Designing a minibinder against a Gallaecimonas STAS domain

The target was a STAS domain-containing protein from Gallaecimonas.

Target sequence: MSLDIRWQSPELQLAGTLDRNTVPGLWQRRASFVGLKTLAVNGLDKVDTAGLAVLLDLCERYPEVRVTGASERLKKLAELGDLEDILPIEHS

Starting minibinder: EVEYLKKIADRWIKVFEEDLKEYGEKDVEKIVKEAKKIMLKIIENQAKKGKLDSKKIRKYFLKYFRGYFMGNPKEVIKEILNQ

The predicted pose of the binder on its target:
């Protein structure tokens, strides 16, 4: 299980698995995405509670960010926690 | 508001438990019990301060997960309770 992190300012692209085993790599780089405006997650096949927690931290760190390409799983997690006013998920 | 936040916490506890079981984690019941205790403590702490900010508390639930998975749960809990 792996996570591909591609930073092409101002877009951060995440693909693969974002879970307890892969989040340390993203967490270590959390301050490196200066100017982040788009967090593209359409390539994520799996997100767990660890992954969601790190995504939230990124959104708080970069308050202009919009999350694009959210899977049905990620949208369901956001609904379960009533996070629509917290996670800036783009819906169209 | 307190009851609403407890419902949100319960939903997160269920998802957290499912993840721990998928990982093959030992002592899932103990871990889940502690997580529920901490989430209730967060709600009670903010209620005693007279500041039940739902958005803030819902963020704290996820921050607890980050502390748990990134190996600094005590430090994160202190930050939340001292805010």
């Amino acid at each position: 299980m792996s996570l591909d992190i591609r930073w092409q300012s101002p877009e951060l692209q995440l693909a693969g698995t974002l879970d307890r085993n892969t989040v340390p790599g993203l967490w270590q780089r959390r301050a490196s995405f200066v100017g982040l405006k788009t967090l593209a997650v359409n390539g994520l096949d799996k997100v767990d509670t660890a992954g969601l927690a790190v995504l939230l931290d990124l959104c708080e760190r970069y308050p202009e960010v919009r999350v694009t390409g959210a899977s049905e799983r990620l949208k369901k997690l956001a609904e379960l926690g009533d996070l629509e006013d917290i996670l800036p998920i783009e819906h169209s | 508001e307190v009851e609403y936040l407890k419902k949100i916490a319960d939903r997160w506890i269920k998802v957290f438990e499912e993840d721990l079981k998928e990982y093959g984690e030992k002592d899932v019941e103990k871990i889940v019990k502690e997580a529920k205790k901490i989430m209730l403590k967060i709600i009670e702490n903010q209620a005693k301060k007279g500041k039940l900010d739902s958005k803030k508390i819902r963020k704290y639930f996820l921050k607890y997960f980050r502390g748990y998975f990134m190996g600094n749960p005590k430090e994160v809990i202190k930050e939340i309770l001292n805010q």

Every structure and outcome described here was computed, and none was measured.

Step 1 introduced I8V+F69A, and predicted binding was essentially unchanged. In the binder's first helix, Val8 lay against the target's Gly81 just as Ile8 had. In the third helix, Phe69 had covered target residues Arg20, Thr49 and Ala50, whereas Ala69 reached only Arg20, suggesting that the ring was dispensable. The starting design remained the template, the best design so far, on which each step was built.

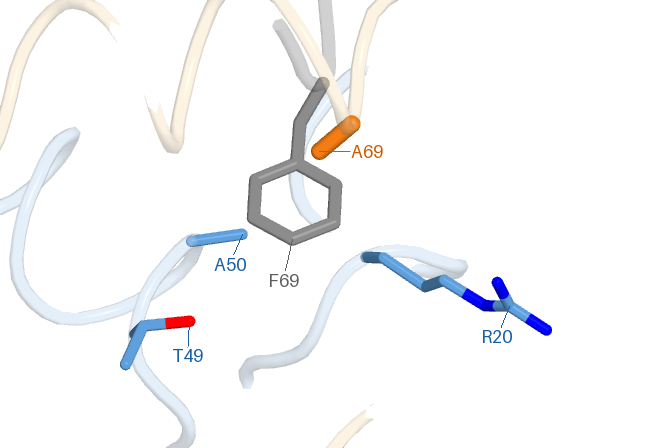
F69A near target Arg20, Thr49 and Ala50, with the old side chain gray, the new one orange and target residues blue. Dashes in these pictures mark polar contacts in a single prediction; the text counts only contacts that most of the models share.

In step 2, R11Q+D19R made predicted binding much weaker. Gln11 kept the hydrogen bond from Arg11 to the backbone of target Leu80. The binder's Asp19, in helix 1, had hydrogen-bonded to both the side chain and backbone of target Thr49. Arg19 exchanged these bonds for a salt bridge with the target's own Asp19 and sat near the like-charged target Lys46, which lost its bridge to binder Glu22. Disruption of this polar network was the likelier cause.

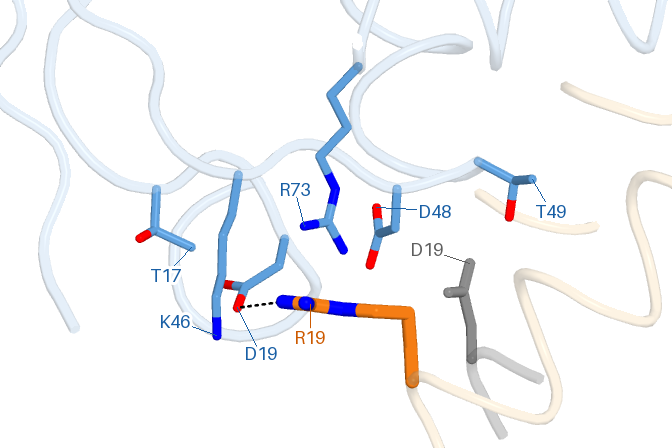
D19R among target Asp19, Lys46, Asp48 and Thr49.

K59F+R66I, in step 3, ranked far below the template. Both mutations removed a salt bridge from helix 3, that of Lys59 to target Glu60 and that of Arg66 to target Asp57. Phe59 added packing on target Leu56, and Ile66 on Ala53 and Val54, but greasy contacts apparently could not replace charge pairing along this acidic stretch.

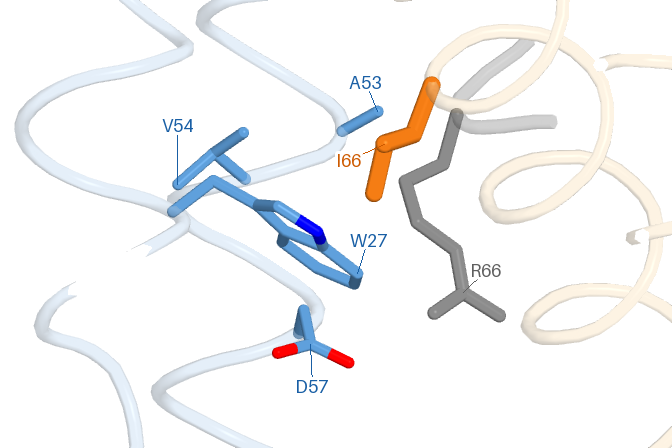
R66I near target Trp27, Ala53, Val54 and Asp57.

Step 4, K55N+R66Q, was expected to reduce affinity sharply. Asn55, in helix 3, still touched target Ile86 but lacked the lysine's hydrogen bond to the Asp85 backbone. Gln66 stayed against target Trp27 but, being neutral, could not form the bridge to Asp57. That bridge had now disappeared in two large setbacks.

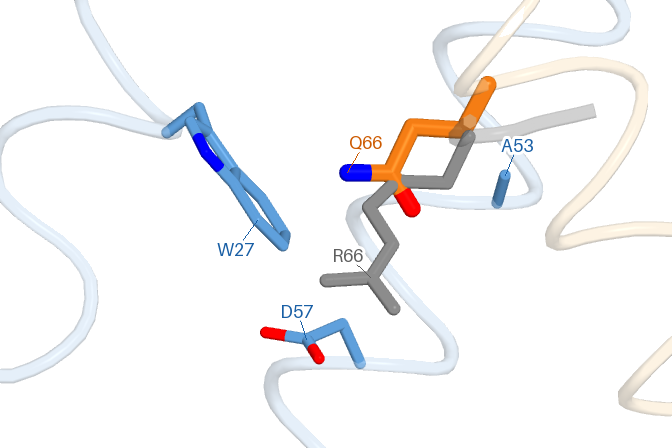
R66Q beside target Trp27 and Asp57.

With V15I+M70Q in step 5, predicted binding was reduced. Val15, in helix 1, had rested on target Thr49 and Leu77. The larger Ile15 also reached Leu80, while binder Arg11 lost its packing there. In helix 3, Met70 had contacted target Val23 and Trp27, and polar Gln70 kept only Trp27. Crowding at 15 or poorer hydrophobic cover at 70 could have been responsible.

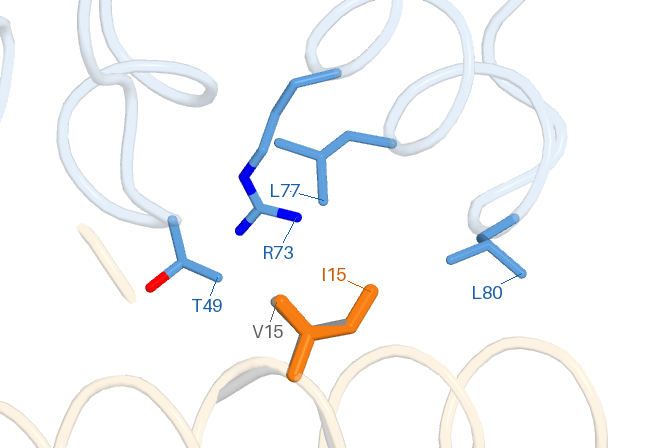
V15I facing target Thr49, Leu77 and Leu80.

Step 6 tried K55S+F69R, which ranked lower. Ser55 kept contact with target Ile86 but not the bond to the Asp85 backbone. Arg69 lost the ring's contact with target Thr49 and brought a positive charge next to target Arg20. Since alanine had seemed acceptable at 69, repulsion was a more plausible problem than the missing ring.

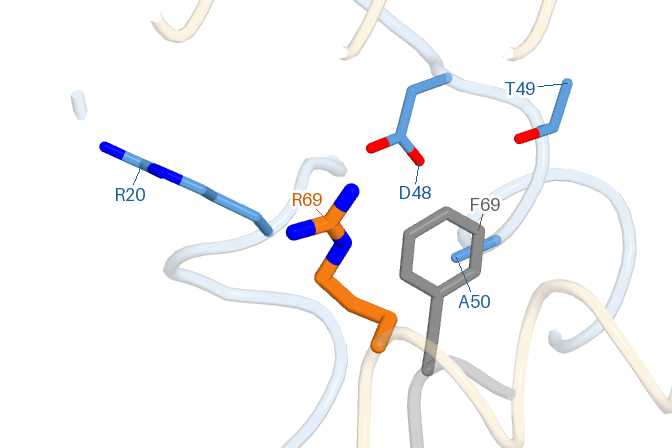
F69R near target Arg20, Thr49 and Ala50.

The E25L+R66K design of step 7 was predicted to bind more weakly. Glu25, in the loop after helix 1, had formed a salt bridge with target Arg20, which Leu25 only grazed. Lys66 preserved both the Trp27 packing and the Asp57 bridge. The visible loss was thus at 25, although lysine may also have been an imperfect substitute for arginine's broad, flat guanidinium group.

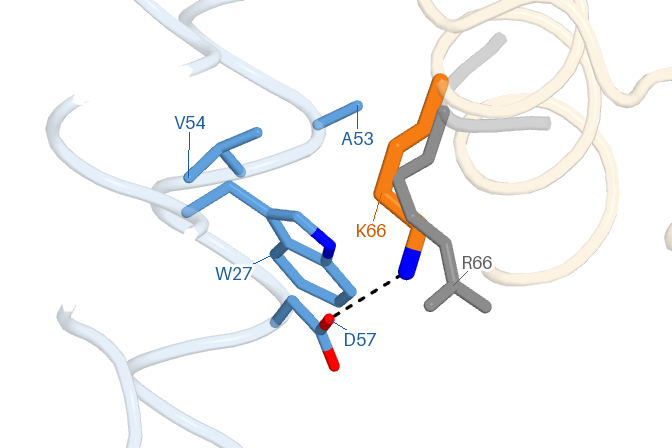
R66K with target Trp27 and Asp57.

Predicted binding also weakened in step 8, with V15A+K59L. Ala15 was too short to settle on target Thr49 and Leu77. Leu59 retained contact with target Ile86 but gave up the Glu60 salt bridge, and the bridge between binder Arg66 and target Asp57 vanished too. Lost packing and lost charge pairing may both have contributed.

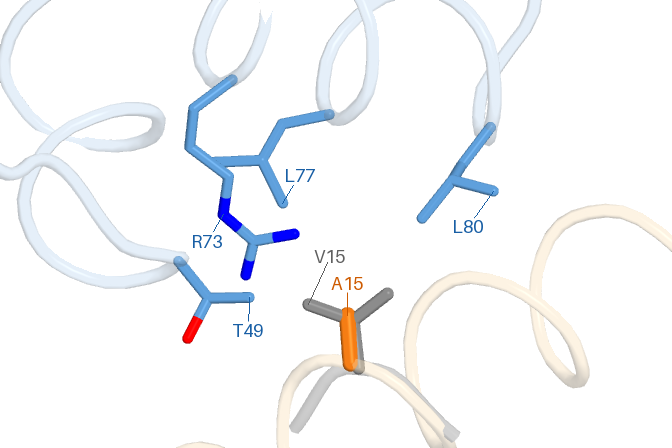
V15A opposite target Thr49, Leu77 and Leu80.

In step 9, W12L+F69A improved predicted binding and became the new template. Trp12, in helix 1, had contacted target Leu52, Leu77, Gly81 and Leu83, while Leu12 touched only Gly81. Ala69 again kept only Arg20. Elsewhere, binder Lys63 gained a salt bridge with target Glu60, and Arg66 reached Val54. Removing two bulky rings may have let the helices seat better, despite fewer contacts at the mutated sites. F69A had belonged to a neutral pair in step 1, which pointed toward W12L without isolating it.

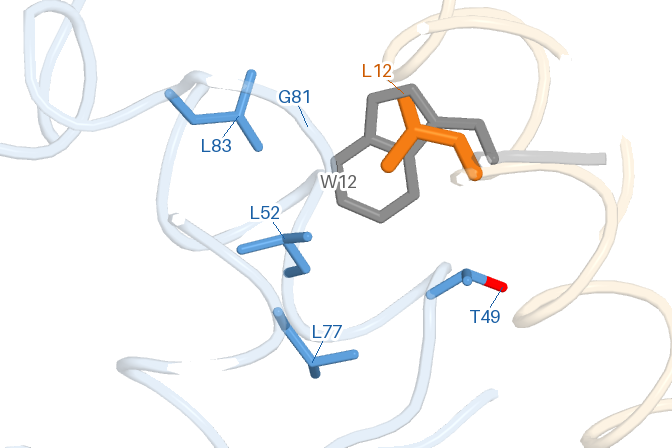
W12L near target Leu52, Leu77, Gly81 and Leu83.

Step 10 added R11K+F16Y, and the design ranked below the new template. Arg11 had lain against target Leu80, but Lys11 scarcely met it. Position 16, also in helix 1, only brushed target Thr49 with either ring. Poorer packing at 11 was one candidate cause, and an ill-accommodated tyrosine hydroxyl was another.

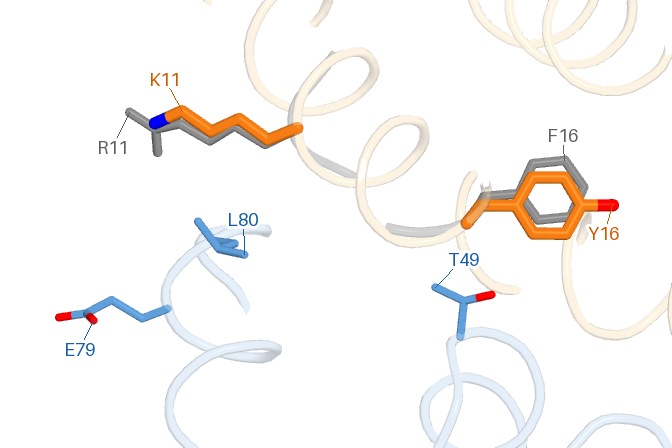
R11K and F16Y with target Thr49, Glu79 and Leu80.

E22Q+F65I left predicted binding about the same in step 11, and the template was kept. Gln22, late in helix 1, lost the glutamate's salt bridge with target Lys46. In helix 3, Ile65 contacted target Thr49 as Phe65 had. Neither that bridge nor an aromatic ring at 65 appeared essential.

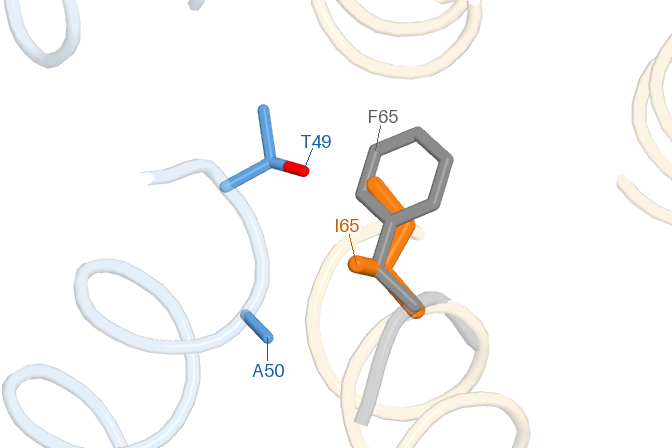
F65I near target Thr49 and Ala50.

For step 12, Y23L+M70W, predicted binding was far weaker. Tyr23, at the end of helix 1, had leaned on target Arg20 and hydrogen-bonded to Asp48. Leu23, having no hydroxyl, kept only the packing. Trp70 added target Val54 to the methionine's contacts with Val23, Pro24 and Trp27, but binder Arg66 lost Val54 and Lys63 lost its Glu60 bridge. The missing hydrogen bond and an oversized indole were both plausible causes.

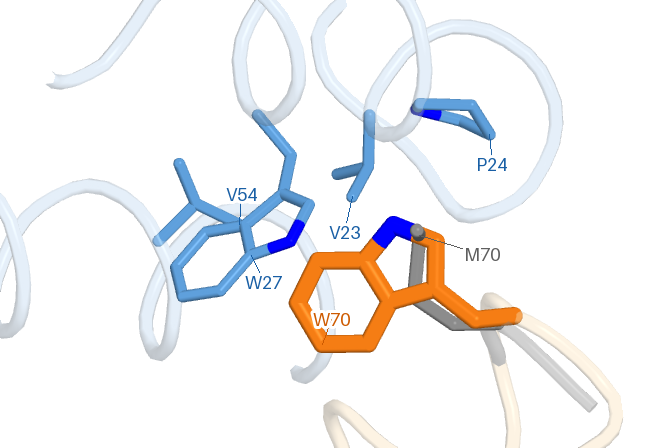
M70W against target Val23, Pro24, Trp27 and Val54.

Step 13 combined L12F+V15I and was expected to reduce affinity. Phe12 added target Leu83 to the Gly81 contact, and Ile15 again extended to Leu80. As in step 9, the design with more bulk here fared worse, suggesting limited room between helix 1 and the target.

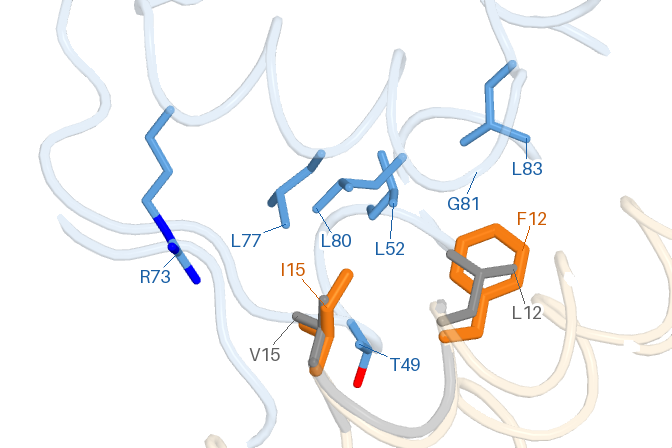
L12F and V15I near target Thr49, Leu77, Leu80, Gly81 and Leu83.

I31Q+K55N ranked higher in step 14, and both mutations were carried forward in the template. Position 31, in helix 2, had no stable target contact before or after. Lys55 had touched target Asp85 and Ile86, and Asn55 kept only Ile86. Meanwhile, binder Asp19 gained packing on target Thr49, and the Ala69 backbone hydrogen-bonded to target Arg20, which lost its bridge to Glu25. A subtle repositioning may have helped, but neither mutation could be credited alone. The result also made R66Q the likelier culprit in step 4.

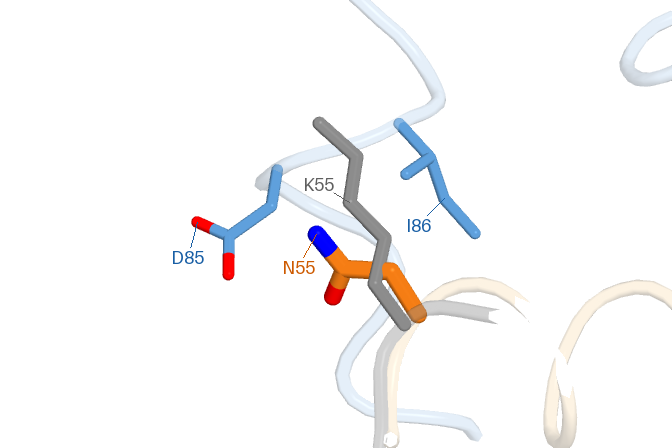
K55N beside target Asp85 and Ile86.

In step 15, F16Y+F61L greatly reduced predicted binding. Tyr16, like Phe16, hardly reached target Thr49, and position 61 in helix 3 made no lasting target contact with either residue. Yet the new Asp19 packing and Ala69 hydrogen bond disappeared, along with the contact between binder Met70 and target Val23. The mutations may have disturbed the binder's internal packing.

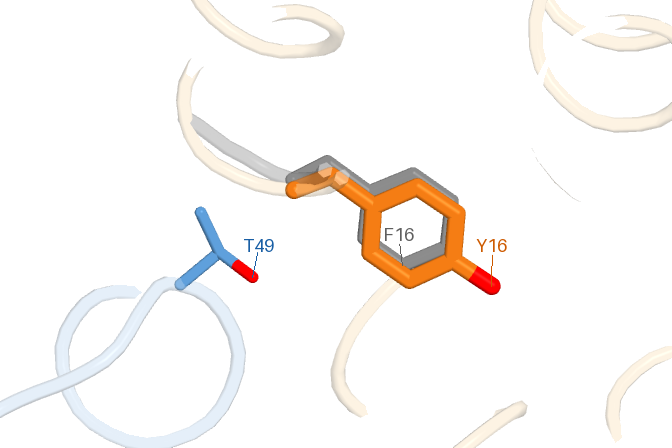
F16Y near target Thr49.

Step 16 brought in R11W+E18W, and the design was predicted to bind much more weakly. Trp11 still lay on target Leu80 but lost the arginine's hydrogen bond to its backbone. Position 18, in helix 1, stayed off the target, so its tryptophan supplied bulk without a partner. Binder Asp19, Ala69 and Met70 lost the same contacts as in step 15, suggesting a wider shift.

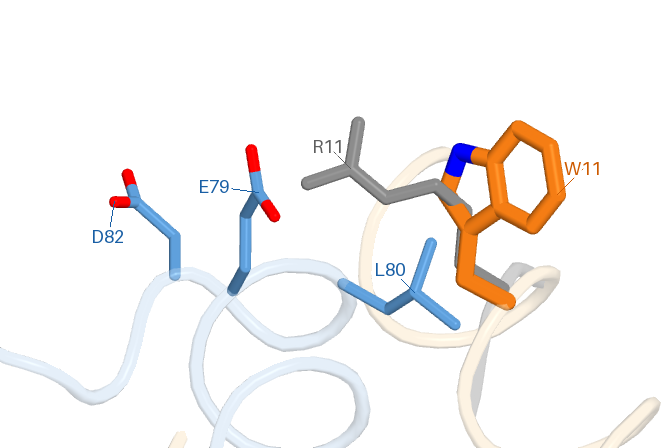
R11W near target Glu79, Leu80 and Asp82.

F16Y+I77V, in step 17, ranked lower. Binder position 77, in helix 4, had no steady contact with the target as either residue, and Tyr16 again just skimmed target Thr49. The same Asp19, Ala69 and Met70 contacts were lost. All three pairs containing F16Y had now fallen behind, casting suspicion on the hydroxyl, though its direct contacts offered no explanation.

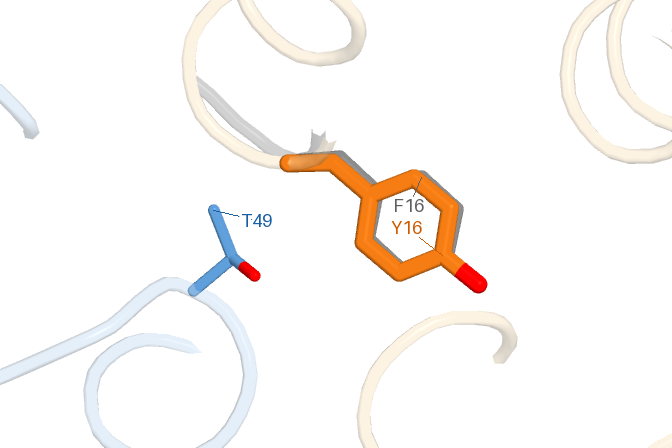
F16Y alongside target Thr49.

With I8V+I77V in step 18, predicted binding showed no real change, and the template stayed. Val8 maintained the contact with target Gly81, and binder Val77 remained clear of the interface. This apparent tolerance of I77V strengthened the case against F16Y in step 17.

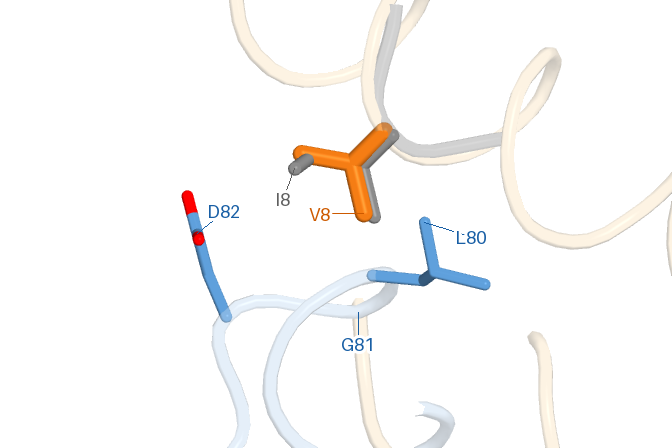
I8V near target Leu80, Gly81 and Asp82.

Step 19, Y23E+R58P, was expected to reduce affinity severely. Glu23 formed a salt bridge with target Arg20, but lost the tyrosine's hydrogen bond to Asp48 and put negative charge near the target's Asp19 and Asp48. In helix 3, Pro58 touched target Leu83 but lacked the arginine's hydrogen bond to the Asp82 backbone. Proline also tends to distort helices, so either mutation could have done the damage.

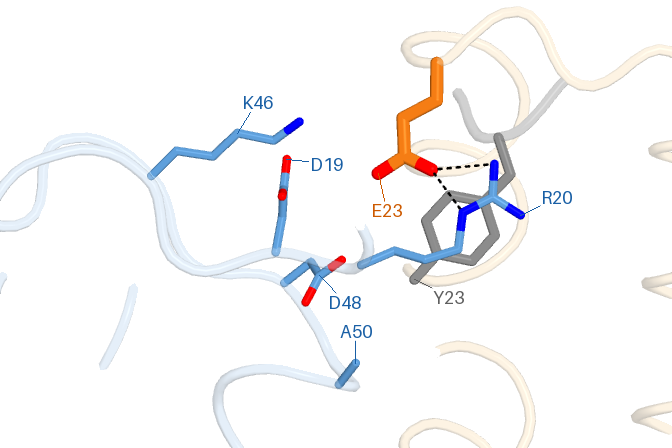
Y23E among target Asp19, Arg20 and Asp48.

The best design overall came from step 14 and carried W12L+I31Q+K55N+F69A. It ranked above the starting design, and its interface was predicted with confidence.

Final sequence: EVEYLKKIADRLIKVFEEDLKEYGEKDVEKQVKEAKKIMLKIIENQAKKGKLDSNKIRKYFLKYFRGYAMGNPKEVIKEILNQ

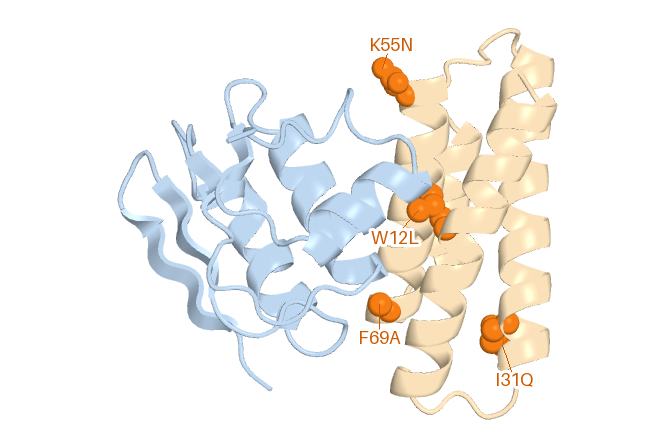
The final complex, with the target pale blue, the binder pale orange and side chains that differ from the start as orange spheres.

Although mutations were only tested in pairs, the predictions favored a consistent interface carried by helices 1 and 3. In helix 1, they favored Arg11 at the target's Leu80 backbone, Asp19 hydrogen-bonded to target Thr49, and Tyr23 spanning target Arg20 and Asp48. Moderate aliphatic residues suited the surface around target Leu77 and Gly81: leucine at 12, valine at 15, and isoleucine or valine at 8.

In helix 3, they favored Lys59, Lys63 and Arg66 facing the target's Glu60 and Asp57, Arg58 at its Asp82 backbone, and flexible, hydrophobic Met70 over its Val23, Pro24 and Trp27. Binder position 65 accepted phenylalanine or isoleucine, while alanine sufficed at 69 and asparagine at 55. The predictions argued against large rings at 12 and 70, tyrosine at 16, proline within helix 3, loss of that helix's salt bridges, and new charges beside like charges on the target.